Mutating a nanobody against a TfoX N-terminal domain protein

The target is a TfoX N-terminal domain-containing protein from Pseudomonadota, possibly just one domain of the full protein. The site spans several strands, their loops and a neighboring helix, mixing methionines and aromatic residues with lysines.

Target sequence: MGHSNEFAEFVIEMLQLFGSVIAKPMFGGYGLYADGVMFALIADDTLYFKADELSKNDFIALGLAPFCYSKNGSEYKMSYYCAPDDVFEDFELMNVWAQKAYDAALRVNKQKSALRDSVVKSGLHSQRKSTYYG

Starting binder, a 120-residue nanobody (VHH): QVQLQESGGGLVQAGGSLRLSCAASGSEYAPEAMGWYRQAPGKEREFVAGIIIFGGTDYADSVKGRFTISRDNDTVYLQMNSLKPEDTAVYYCAASLNLGGYRESDFNYWGQGTQVTVSS

Residues are numbered sequentially along each chain, not by an antibody scheme. All structures and binding changes here come from a computational model's predictions, and none is measured. Each round mutates the binder and is compared with the current lead, initially the starting design.

Round 1. The L97F/L99E variant, changed twice in CDR3, is predicted to bind more strongly than the start. Binder position 97 keeps its backbone hydrogen bond to target K50. Binder E99 lies against target M38, as the leucine did, and adds a hydrogen bond to target Y33. The pose shifts, and binder F54 loses contact with target F27. The new bond is a plausible benefit, but neither mutation can take the credit alone. Both carry forward.

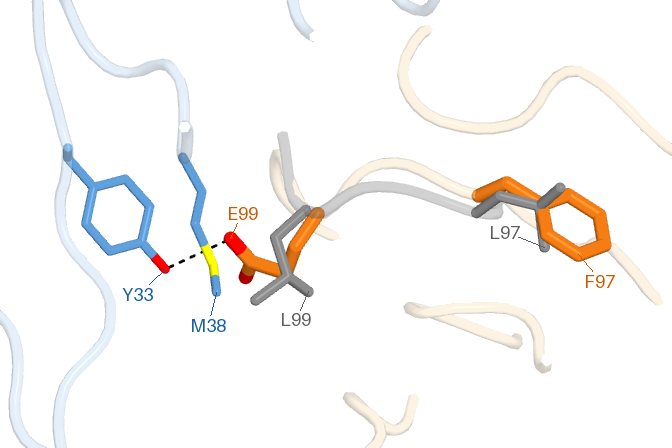
L97F/L99E near target Y33 and M38, with old side chains gray, new ones orange and target residues blue. Throughout, dashed lines are the polar contacts of just the one model drawn; the text follows the consensus of the predictions, so the two can differ.

Round 2. Y29F/E32Y in CDR1, compared with the current lead, produces far looser predicted binding. Binder Y29 had rested against target K77, M78 and S79 and hydrogen-bonded to Y81. Binder E32 had formed a salt bridge with target K50, touched M78 and hydrogen-bonded to Y80. The pair removes a hydroxyl and swaps an acid for a bulky ring, and the model cannot place the binder reliably. This round cannot separate the two effects.

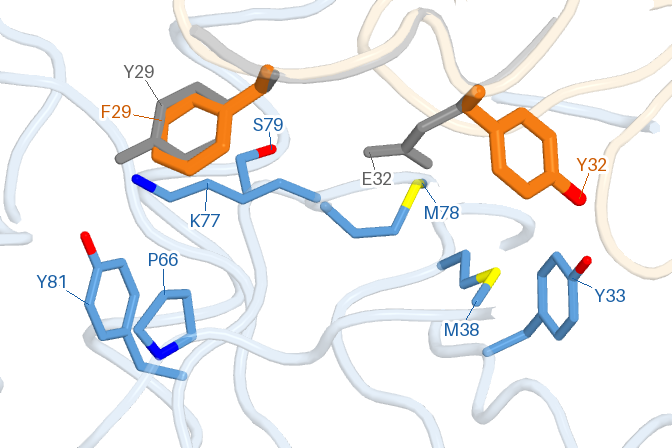
Y29F/E32Y with target Y33, M38, K77, M78, S79 and Y81.

Round 3. With E32D, the predicted interaction is essentially undisturbed. The shorter acid still touches and hydrogen-bonds to target Y80 but loses K50 and M78. As the pose shifts, binder I53 reaches target M26, and binder F54 gains contact with target F27 and a backbone hydrogen bond to Y69. These gains may offset the lost salt bridge. The lead keeps E32.

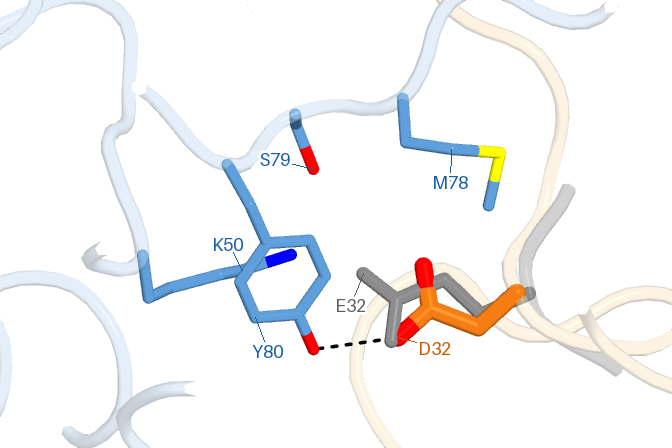
E32D with target K50, M78, S79 and Y80.

Round 4. With N98E in CDR3, the binder is expected to bind far worse. The asparagine sits against target V108 and hydrogen-bonds to N109 and the backbone of A105, while its own backbone bonds to target K112. The variant has no dependable pose. Glutamate is longer and cannot donate a side-chain hydrogen bond, so it probably cannot sustain this network along the helix.

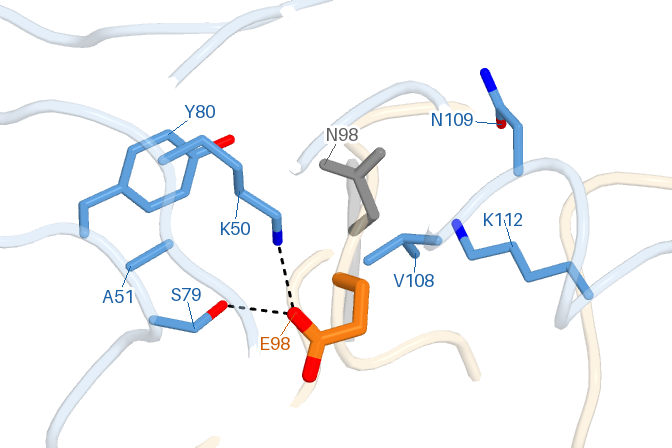
N98E with target K50, V108, N109 and K112.

Round 5. Per the model, binding after I53V in CDR2 moves neither up nor down appreciably. Valine touches the same target residues as isoleucine: Y69, Y76 and M78. That hydrophobic patch seems content with either branched side chain, so the extra carbon appears to add little. The lead keeps I53.

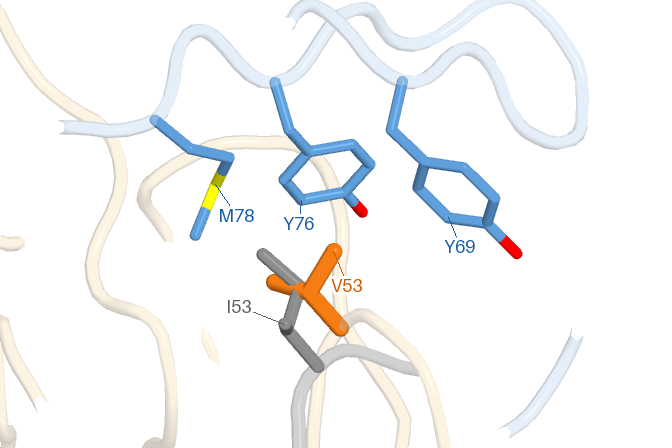
I53V with target Y69, Y76 and M78.

Round 6. Following Y109L at the end of CDR3, the modelled complex is far less stable. The tyrosine only grazes target Q111 and L115, yet with leucine the model finds no convincing placement. Such light contacts don't explain so large a loss. The ring may instead support the shape of the binder's own loop.

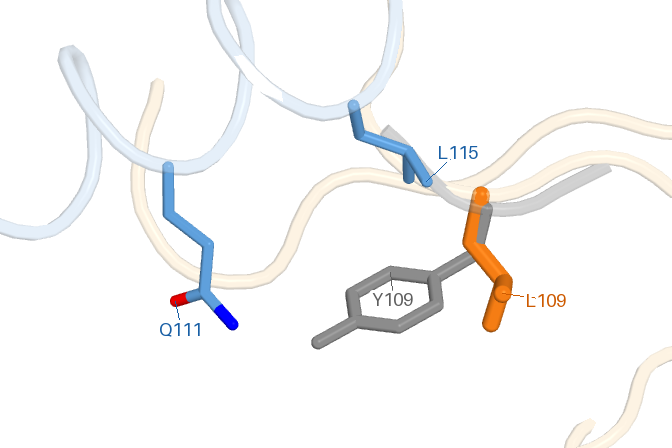
Y109L, overlaid on the earlier design's pose, with target Q111 and L115.

Round 7. The Y109Q variant is predicted to bind far less strongly than the current lead. A polar replacement leaves the pose as uncertain as the aliphatic one did. Neither supplies an aromatic ring, which fits a structural role for binder Y109 without proving it. The tyrosine stays.

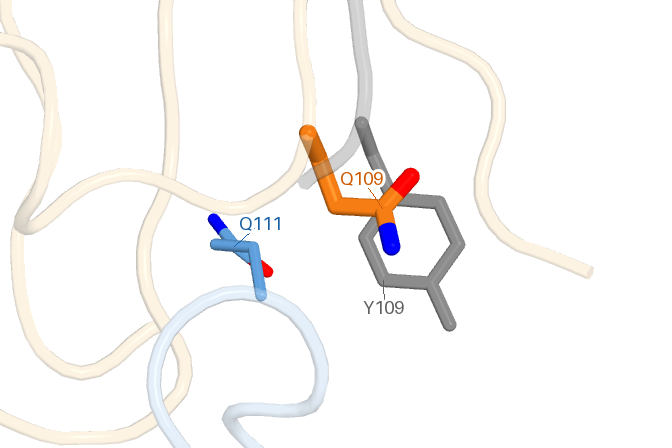
Y109Q beside target Q111.

Round 8. E32W/D106Q produces far looser predicted binding than the current lead. Binder E32 had engaged target K50, M78 and Y80, while binder D106 in CDR3 made a backbone hydrogen bond to target K112. No trustworthy pose emerges. Tryptophan could crowd the site, and the pair removes two negative charges near target lysines, but the blame can't be assigned to either mutation.

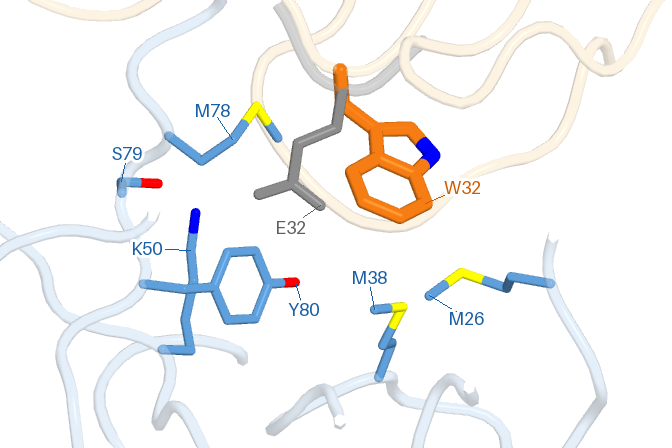
E32W with target M26, M38, K50, M78, S79 and Y80.

Round 9. N108Y in CDR3 leaves the predicted interaction about as strong as before. The asparagine lies against target K112 and L115, whereas the tyrosine only brushes K112 and R116 in a shifted pose. The larger ring seems to be accommodated without finding a useful surface to cover. The lead keeps N108.

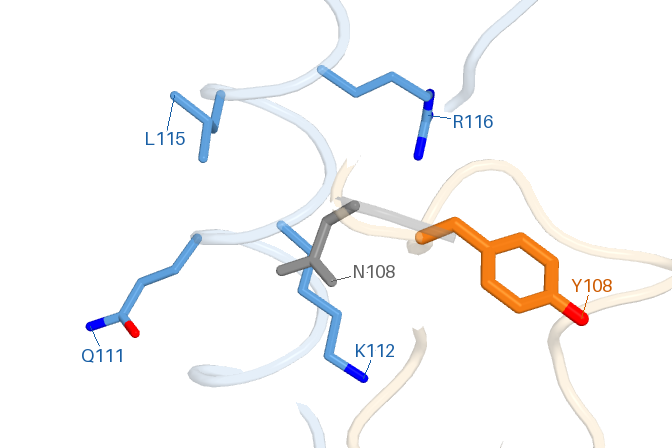
N108Y with target Q111, K112, L115 and R116.

Round 10. With E32Q/F97T in place, the binder is expected to bind far worse, and its position on the target becomes uncertain. Both residues had engaged target K50, binder E32 through its charge and binder F97 through its backbone. Glutamine keeps the shape of glutamate but drops the charge, while the small, branched threonine could alter the CDR3 backbone. Either or both may be responsible.

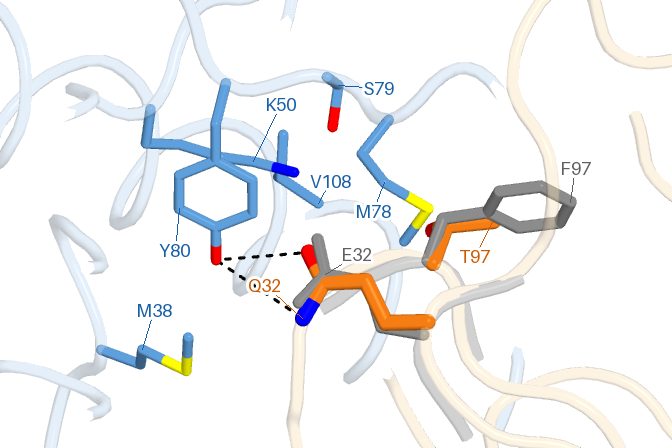
E32Q/F97T with target M38, K50, M78, S79, Y80 and V108.

Round 11. Per the model, binding after G55F in CDR2 moves upward. The glycine had no consistent contact with the target, but the new ring settles against target M26. Next door, binder F54 gains contacts with target M38 and Y80. Aromatic rings pair well with methionine, and the gain likely reflects both this direct contact and a better seated neighbor. F55 joins the lead.

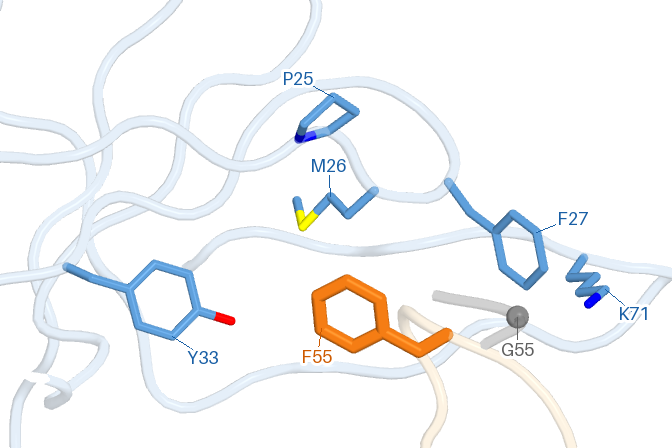
G55F with target P25, M26, F27, Y33 and K71.

Round 12. Following Y29K, the modelled complex is far less stable. The tyrosine lies across target K77, M78, S79 and Y81 and hydrogen-bonds to Y81. With lysine, the model cannot settle on a pose. Losing the flat ring probably costs packing, and a positive charge near target K77 may add repulsion.

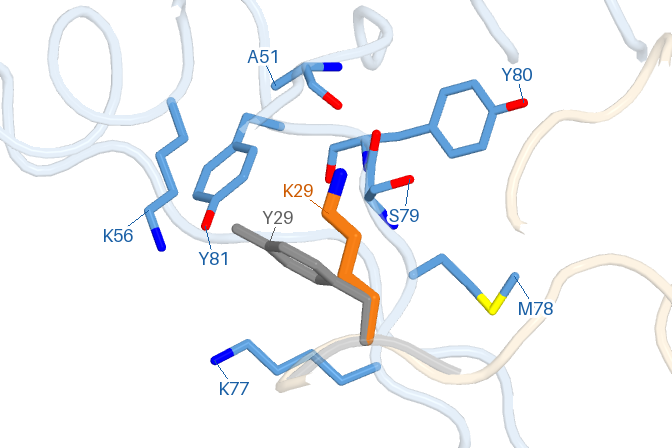
Y29K, overlaid on the earlier design's pose, with target K56, K77, M78, S79 and Y81.

Round 13. The Y29F variant is predicted to bind about as strongly as the current lead. Phenylalanine keeps the contacts with target K77, M78, S79 and Y81 and loses only the hydrogen bond, so the ring appears to matter more than the hydroxyl. That points to E32Y as the likelier problem in round 2, although the lead has changed since then. Y29 stays.

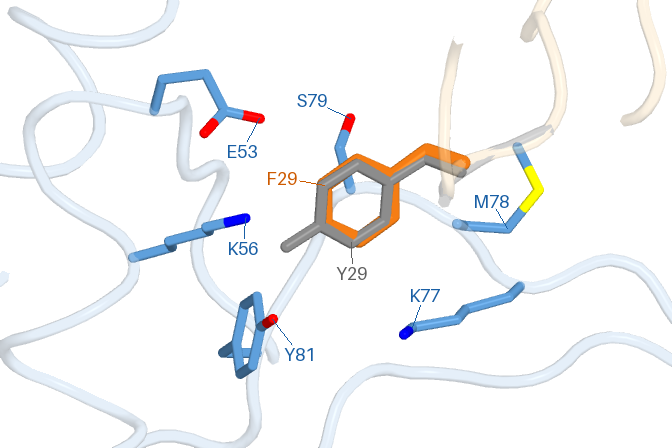
Y29F with target E53, K56, K77, M78, S79 and Y81.

Round 14. F55I, compared with the current lead, produces looser predicted binding. Isoleucine loses the contact with target M26 and, like the original glycine, makes no lasting one elsewhere. Hydrophobicity alone seems insufficient here, and the reach and flat face of the ring may be what count. F55 stays.

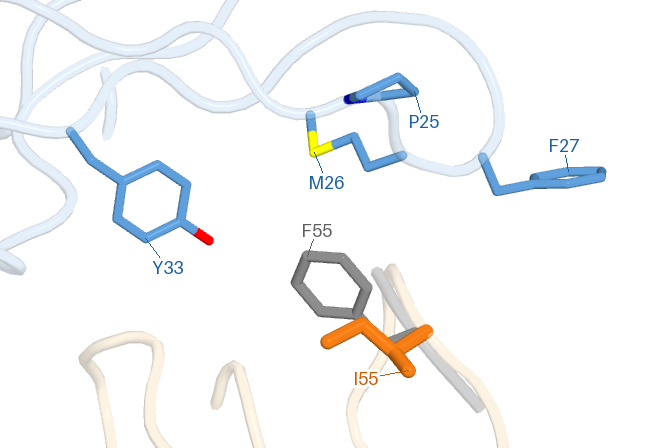
F55I with target P25, M26, F27 and Y33.

Round 15. Due to S105G in CDR3, the predicted interaction is reinforced. The serine touched target R116, and glycine gives that up, so the gain seems indirect. Binder G100 gains a backbone hydrogen bond to target K112, binder N108 bonds to the backbone of target V108, and binder framework residue W110 meets target L115. Binder D72 loses its hydrogen bond to target S74. Glycine's flexibility may let CDR3 fit the helix more closely. G105 carries forward.

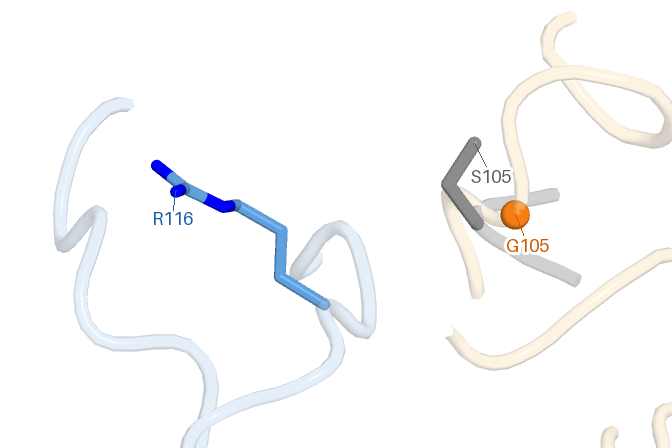
S105G beside target R116.

Round 16. With E99F in place, the binder is expected to bind far worse. The ring touches target M38, M78 and Y80 but abandons Y33 and its hydrogen bond. The pose shifts: binder E32 loses its hydrogen bond to target Y80, and binder F54 leaves target M38 and L41 while gaining Y69. The ring probably competes for space that those binder residues use, so its new contacts come at their expense. E99 stays.

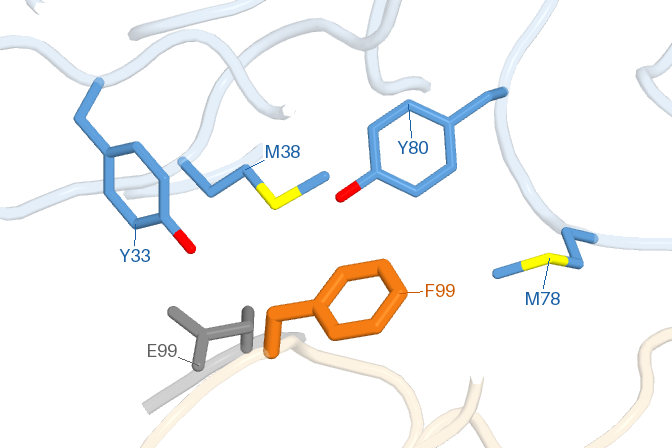
E99F with target Y33, M38, M78 and Y80.

Round 17. Per the model, binding after Y29K/D106Y moves sharply downward, with no credible pose. The pair removes the ring that covers target K77, M78, S79 and Y81, along with the aspartate resting against target K112. Y29K alone was enough for a large loss in round 12, so this says little about D106Y. Neither is kept.

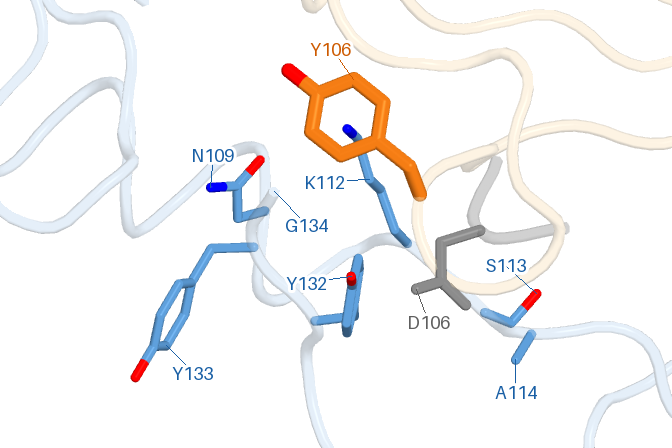
D106Y, overlaid on the earlier design's pose, with target N109, K112, S113 and A114.

The best design overall is the lead from round 15, carrying G55F/L97F/L99E/S105G. It is predicted to bind far better than the start, and the model is confident of its interface.

Final sequence: QVQLQESGGGLVQAGGSLRLSCAASGSEYAPEAMGWYRQAPGKEREFVAGIIIFFGTDYADSVKGRFTISRDNDTVYLQMNSLKPEDTAVYYCAASFNEGGYREGDFNYWGQGTQVTVSS

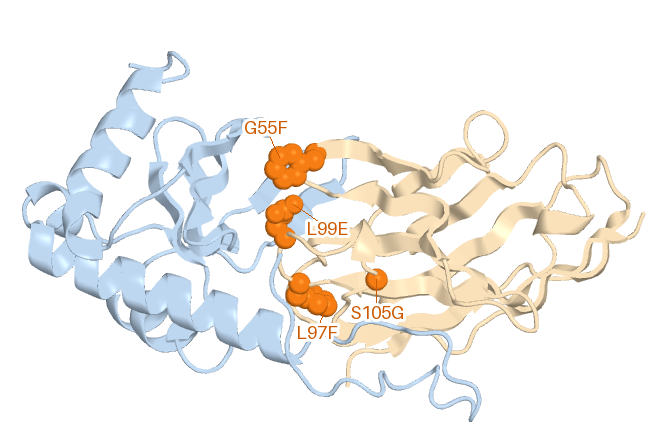
The final complex, with the target pale blue, the binder pale orange and side chains that differ from the start as orange spheres.

So what does this target want? The predictions favor aromatic rings on its methionine-rich surface. Binder position 29 needs a ring, Y or F, over target K77, M78, S79 and Y81. Binder F55 covers target M26, and binder F54, never mutated here, spans target M26, M38, L41, F67, M78 and Y80. Binder position 53 accepts I or V.

Among the polar contacts, the predictions favor an acid at binder position 32 bonding to target Y80, though the evidence against neutral replacements comes only from double mutants. They also favor binder E99 bonding to target Y33 and binder N98 bonding along the target helix. Binder F97 is retained, but its benefit was never isolated. Glycine at binder position 105 seems to help CDR3 settle near target K112.

In the binder, the model argues against lysine at 29, isoleucine at 55, glutamate at 98 and phenylalanine at 99. It also disfavors trading Y109 for leucine or glutamine, however little that tyrosine touches the target.